Researcher: The target is an RTX toxin-activating lysine-acyltransferase, possibly one domain of it: MKGEADVNHRRANEDIGAMVRFAGARPSHGGTSLARFSHALSFAHGLGQTKVFYNGFGQCTGFVVWALLVPDVERRVIRTKRLELHDFEWNEGDSLWIIDFLTRPGSLRPALEYMRDELFKDYRTVSYGRNRNGELVFKRAGRDSKSAFWSSAGDPSREGT

The starting design is an 82-residue minibinder: EPVRASVRKIGDELEITLREGSDEVTARIPISDILRNGNLATSPVSLGDRRIYILAKAFRDEARGRPRVRVNAYGNRLIVDL

In silico complex, binder last:
């Protein structure tokens, strides 16, 4: 009853801590509520809907957090321009939405390739937001498109969440 | 390989079993708690080195039959008739 509890706490704490620290160093997250952000990360982590990228030295090089939305929630998110989810909304549906995705320079392409080829291989579309002149703009990319998100040629950059 | 989940009704509880390789954990959720709240997220359970939340939501089909529960656990989606 001892060793597993310790390991479970360390794994969750390590991943969540890495995501919080990584995001906290970014201007895009400077105004984020710690309580709301840490809850969302902890909750998504416990659903299996986070992935933290570590290099060979154990340093976090980025992370991705996603949700699977039903059409009603998707329409609300698009209408309100707010990716704010109640706990039950995180995996009600089949529409893949990137809730947060950050990488350090140079790590974007490997992360996108992993997401395309492994993590999200069974999804045909992905939806995500990007900041454009201070406004959140949503995009949806299909595997049949030439979107940089799905491109086999890769894209040297990905716009922010 | 992937985390797998199963669910069964045992008396007044739902028993959810999660498996990954040789790791296994079972959680029990009183059906009355699900029906009273309409939905709930469990306290996390440990499966090996994973900390997993289980979501349960009560709903009723148009057929007006007995209520049903959707259980979501680490990428698994299960429907249970009550």
């Amino acid at each position: 009853m001892k060793g597993e509890a310790d390991v479970n706490h360390r794994r969750a704490n390590e991943d969540i801590g890495a995501m919080v620290r990584f995001a906290g160093a970014r201007p895009s997250h400077g105004g984020t509520s710690l309580a709301r952000f840490s809850h969302a990360l902890s909750f998504a982590h416990g659903l299996g809907q986070t992935k933290v990228f570590y290099n060979g030295f154990g340093q976090c090089t980025g992370f991705v957090v996603w949700a699977l939305l039903v059409p009603d929630v998707e329409r609300r998110v698009i209408r309100t321009k707010r990716l704010e989810l109640h706990d039950f909304e995180w995996n009600e549906g089949d529409s893949l939405w990137i809730i947060d995705f950050l990488t350090r320079p140079g790590s974007l392409r490997p992360a996108l390739e992993y997401m395309r080829d492994e993590l999200f291989k069974d999804y045909r579309t992905v939806s995500y937001g990007r900041n454009r002149n201070g406004e959140l703009v949503f995009k949806r990319a299909g595997r049949d498109s030439k979107s940089a998100f799905w491109s086999s040629a890769g894209d040297p950059s990905r716009e922010g969440t | 390989e992937p985390v797998r989940a199963s669910v069964r009704k045992i008396g007044d509880e739902l028993e959810i079993t999660l498996r990954e390789g040789s790791d296994e954990v079972t959680a029990r959720i009183p059906i009355s708690d699900i029906l009273r709240n309409g939905n709930l997220a469990t306290s996390p359970v440990s499966l090996g080195d994973r900390r997993i939340y289980i979501l349960a939501k009560a709903f009723r089909d148009e057929a007006r039959g007995r209520p049903r529960v959707r259980v979501n656990a680490y990428g698994n989606r299960l429907i249970v008739d009550l």

Where does it sit?

Modeller: Its strands lie against the target's helical residues F43, G46, L47 and F88, mainly through binder Y53 and L55, helped by loop residue Y74. Binder D49, K57 and R77 form salt bridges with target R11, E92 and D94, respectively. Nothing here is measured; all structures and outcomes are computed predictions.

Researcher: Is D49E with R51K a gain-of-affinity pair?

Modeller: No, predicted affinity falls. Originally, the binder's loop residue D49 pairs with target R11, while its strand residue R51 touches target A12 and hydrogen-bonds to S42. Both charges survive, so reach or geometry may matter, but this candidate cannot be placed reliably.

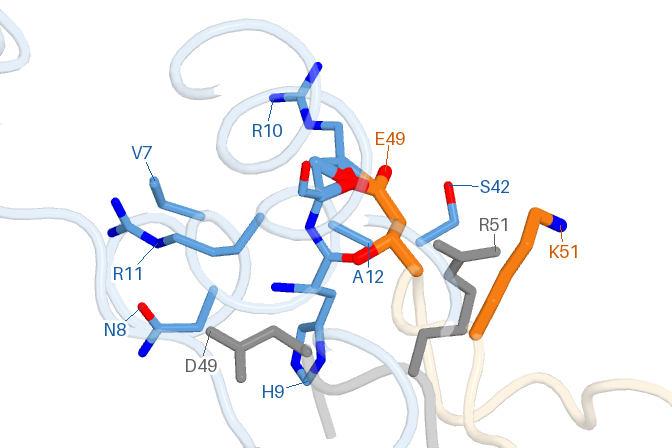
D49E and R51K are shown near target R11, A12 and S42, with old side chains gray, new ones orange and target residues blue. These views use one predicted model apiece and draw its polar contacts as dashes; the description keeps to bonds found in a majority of the models.

Researcher: Does G48K do anything to binding at all?

Modeller: Yes, it weakens predicted binding. The binder's G48 sits in a loop, grazing target N8, and the lysine's contacts are uncertain. The loop may need glycine's flexibility.

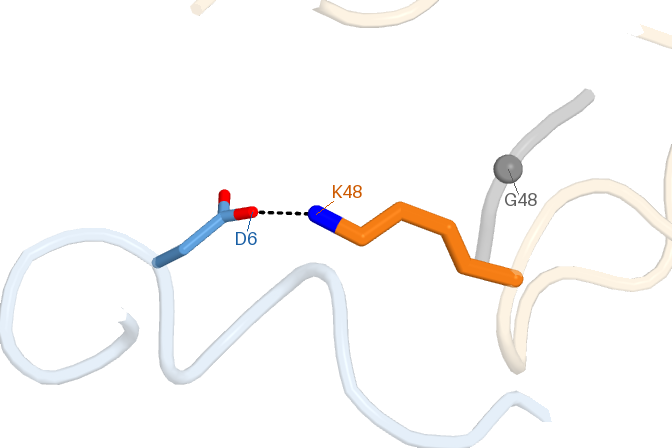
G48K is shown with target D6.

Researcher: Do N39Y and L40F strengthen the binder's hold?

Modeller: No, modelled binding gets weaker. Binder N39 rests against target F88 from a loop, while neighbouring strand residue L40 has no steady partner. With no dependable placement for the aromatic pair, the contacts leave this unexplained.

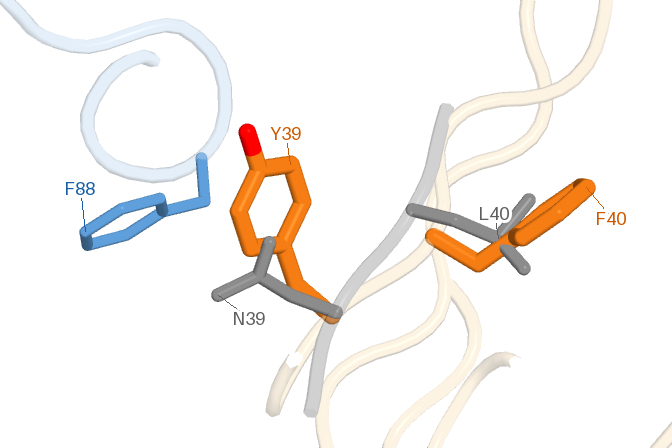
N39Y and L40F are shown with target F88.

Researcher: Which binds more tightly, the N39D and A41F candidate or the current lead?

Modeller: The current lead, still the starting design, is predicted to. There, binder N39 meets target F88, and the binder's strand residue A41 meets target F43. Added charge or bulk may fit poorly beside those rings, but the new arrangement is unresolved.

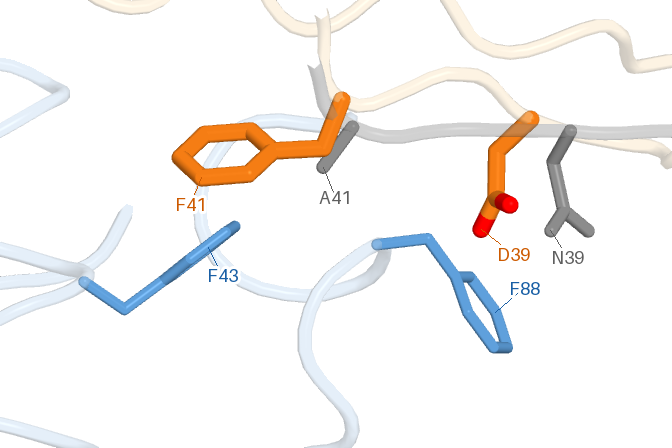
N39D and A41F are shown with target F43 and F88.

Researcher: Does L40R make it bind better?

Modeller: Yes, predicted binding goes up, and this becomes the current lead. Unlike leucine, the arginine lies against target F88 and forms a salt bridge with E92. A long chain with a positive tip plausibly suits a ring beside an acid. The gain comes despite binder N39, A41 and R51 losing their packing against target F88, F43 and A12, respectively.

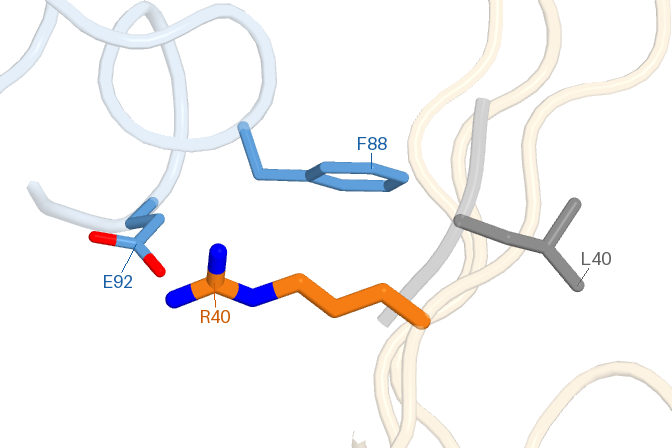
L40R is shown with target F88 and E92, the earlier binder overlaid on the candidate's pose.

Researcher: Could R51A cost the binder some grip?

Modeller: Yes, the predicted grip loosens greatly, leaving no reliable placement. Binder R51 now only brushes target H9, H45 and G46, so its contacts don't explain so large a loss.

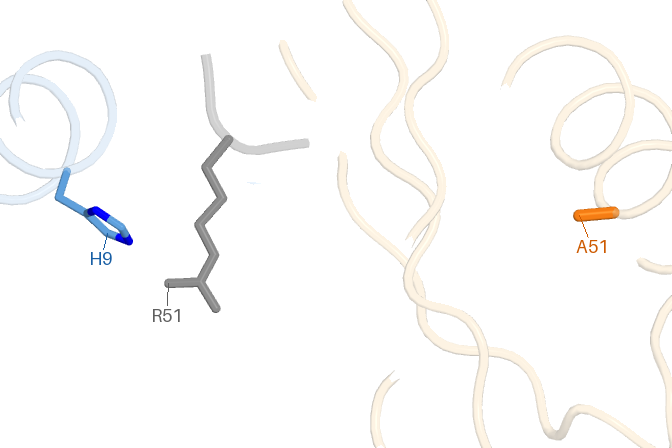
R51A is shown with target H9, overlaid on the earlier design's pose.

Researcher: Is T42I with N72A a gain-of-affinity pair?

Modeller: Yes, predicted affinity improves greatly, and both strand substitutions carry forward. Binder T42 only grazes target F88, whereas isoleucine nestles against F43, D87 and F88, plausibly suiting that largely aromatic patch. Binder A72 still touches target N91 but loses asparagine's hydrogen bonds to it. Binder R70 now bonds to that residue's side chain and backbone, while binder R77 loses its bond there. Neither substitution can take sole credit.

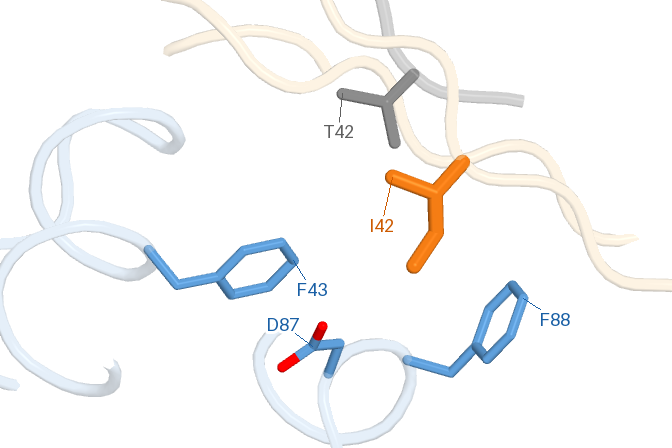
T42I is shown with target F43, D87 and F88.

Researcher: Do I42V and A72N do anything to binding?

Modeller: Yes, they weaken predicted binding sharply, and the placement becomes uncertain. The shorter valine may underfill the patch at target F43 and F88, or the restored asparagine may compete with binder R70 for target N91. These possibilities remain entangled.

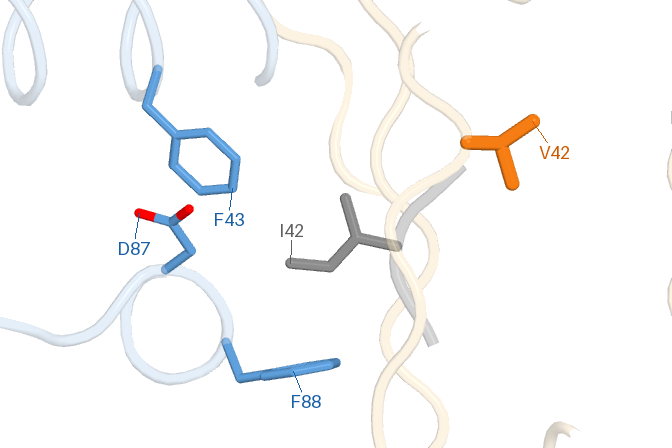
I42V is shown with target F43, D87 and F88, overlaid on the earlier design's pose.

Researcher: Does D49L strengthen the hold?

Modeller: No, modelled binding gets much weaker, with no trustworthy arrangement. Leucine cannot reproduce the salt bridge from binder D49 to target R11, which suggests that charge matters here. The earlier glutamate candidate also loses, though it carries R51K too.

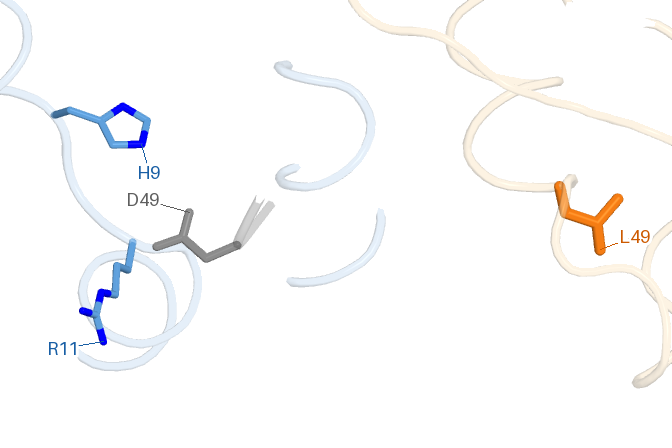
D49L is shown with target H9 and R11, overlaid on the earlier design's pose.

Researcher: Which binds more tightly, the R40M and R70Q candidate or the current lead?

Modeller: The current lead, by a wide predicted margin. Methionine cannot keep binder R40's salt bridge to target E92, and glutamine may be too short for binder R70's hydrogen bonds to target N91. The candidate's own contacts are unresolved.

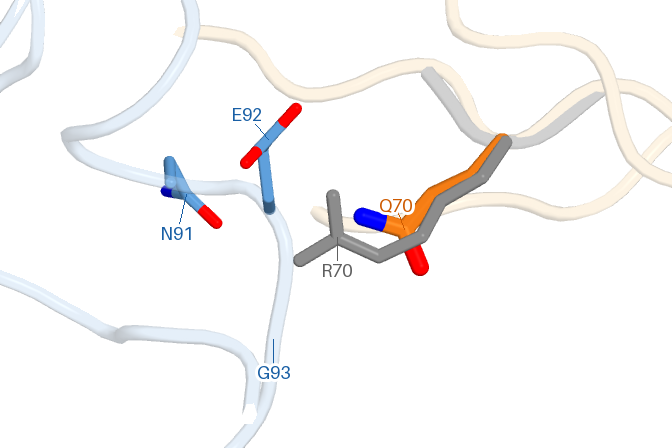
R70Q is shown with target N91, E92 and G93, overlaid on the earlier design's pose.

Researcher: Does R40I alone make it bind better?

Modeller: No, it is predicted to bind worse. Isoleucine keeps the contact with target F88 but loses the bridge to E92. Binder I42 also leaves target F88, and binder R70 loses its bond to target N91's side chain, although binder D49 gains contact with target N8. Hydrophobic contact alone seems a poor replacement for arginine here.

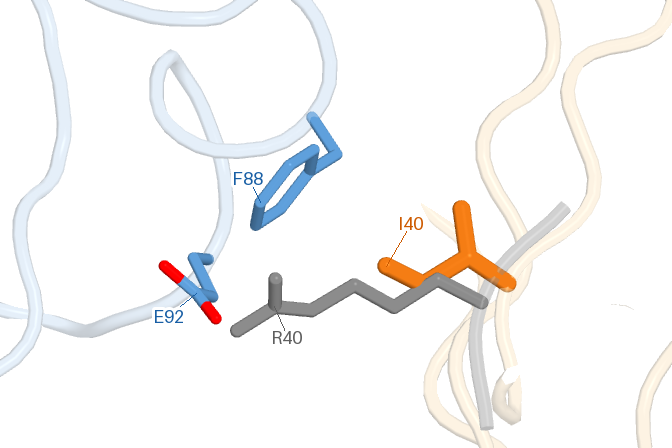
R40I is shown with target F88 and E92.

Researcher: Could R70L cost some grip?

Modeller: Yes, the computed grip loosens. At this strand position, arginine hydrogen-bonds to target N91, whereas leucine only skims N91 and E92. Its lack of a side-chain donor is the likely reason.

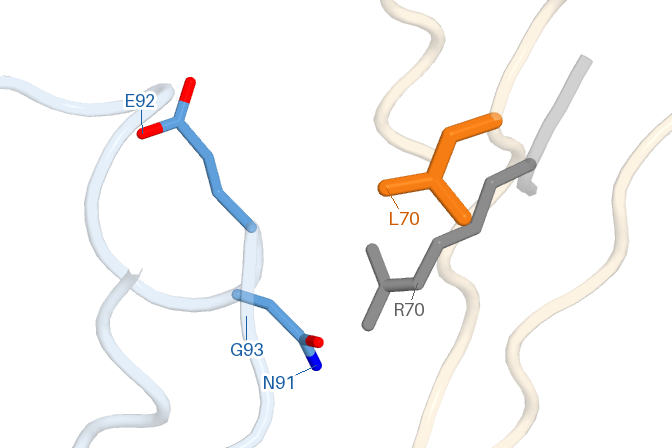
R70L is shown with target N91, E92 and G93.

Researcher: Do L55Y and R77T bring a gain in affinity?

Modeller: No, predicted affinity drops steeply, and the binder has no clear placement. In the current lead's strands, L55 rests against target L47, while binder R77 hydrogen-bonds to target G93's backbone and pairs with D94. Tyrosine may crowd the interface, and threonine lacks arginine's reach and charge. Either could be responsible.

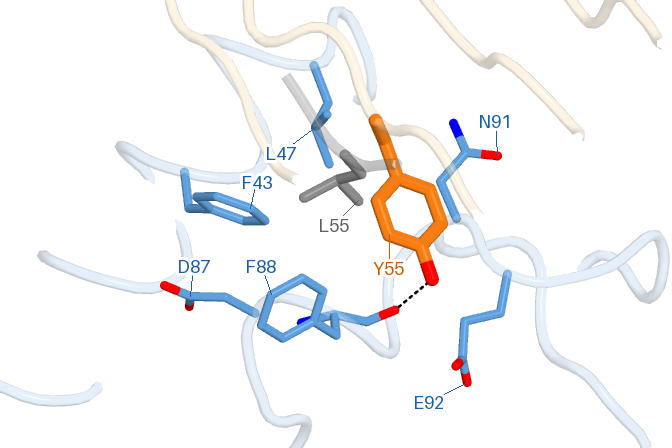
L55Y is shown with target residues including F43, L47, F88 and N91.

Researcher: Do R40A and R50Q affect binding at all?

Modeller: Yes, they weaken predicted binding greatly. Binder A40 still touches target F88 but cannot pair with E92. The binder's strand residue R50 only grazes target H9, whereas glutamine lies against target R11 and hydrogen-bonds to it. The lost bridge may outweigh that new contact, but R50Q's own effect is unknown.

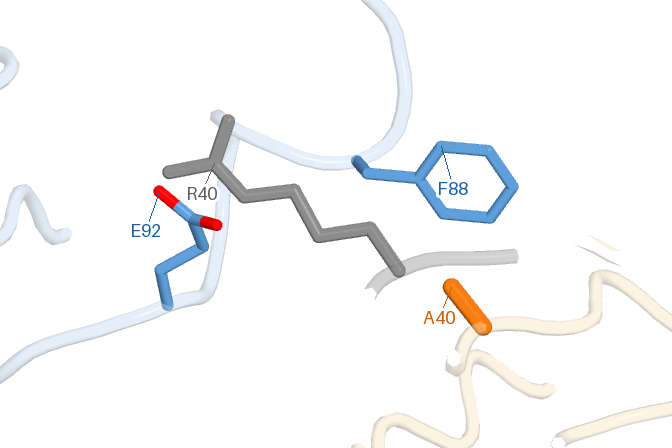
R40A is shown with target F88 and E92.

Researcher: Do K57R and G75Q strengthen the hold?

Modeller: Yes, predicted binding strengthens, and both are kept. The binder's loop residue G75 hardly reaches target L47. Glutamine there makes a backbone-to-backbone hydrogen bond with L47, and also lies against target G48 and bonds to its backbone. Meanwhile, the binder's strand position 57 trades its salt bridge with target E92 for a glancing contact. The loop is the plausible source of the gain, though no candidate isolates it.

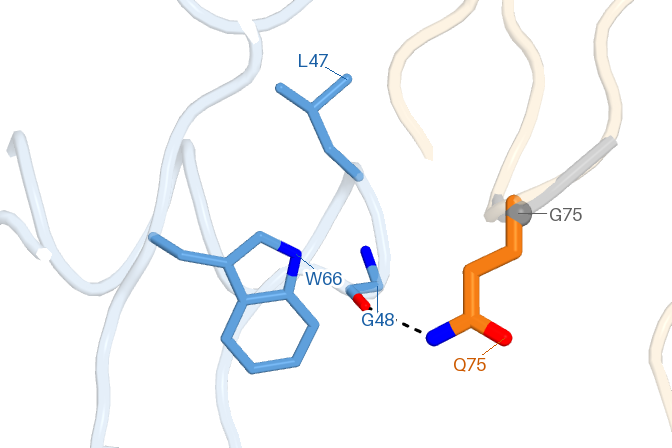
G75Q is shown with target L47, G48 and W66.

Researcher: Which design is best overall?

Modeller: The one carrying L40R, T42I, K57R, N72A and G75Q, predicted to bind far better than the start: EPVRASVRKIGDELEITLREGSDEVTARIPISDILRNGNRAISPVSLGDRRIYILARAFRDEARGRPRVRVAAYQNRLIVDL

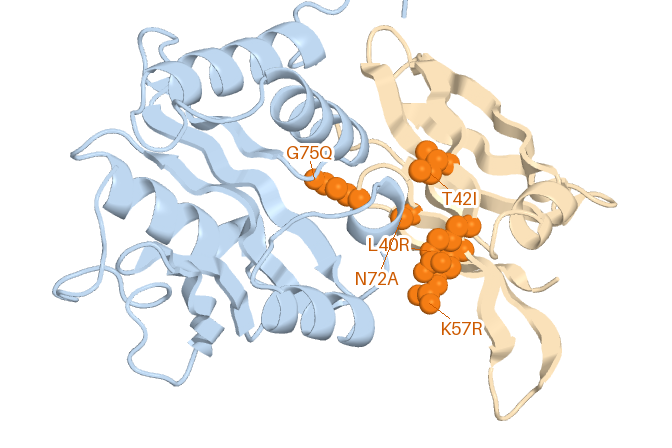
The whole final complex is shown with the target pale blue, the binder pale orange and side chains that differ from the start as orange spheres.

Researcher: What does this target want from a binder?

Modeller: The predictions favor a hydrophobic centre with polar partners around it. Binder I42, Y53, L55 and Y74 cover target F43, G46, L47 and F88, while binder Y53 and Q75 hydrogen-bond to the target's backbone. The two tyrosines are never varied, so their importance rests on contacts alone.

Around that centre, the predictions favor arginine at binder position 40 for target F88 and E92, aspartate at 49 for target R11, and a long hydrogen-bond donor, arginine, at 70 for target N91. Isoleucine at 42, leucine at 55, small alanine at 72, glutamine at 75 and arginine at 77, facing target D94, have support only from paired substitutions.

They argue against swapping the binder's charged residues at 40, 49 or 70 for hydrophobic ones, putting lysine at its G48, or trimming its R51 to alanine, however lightly those last two touch the target.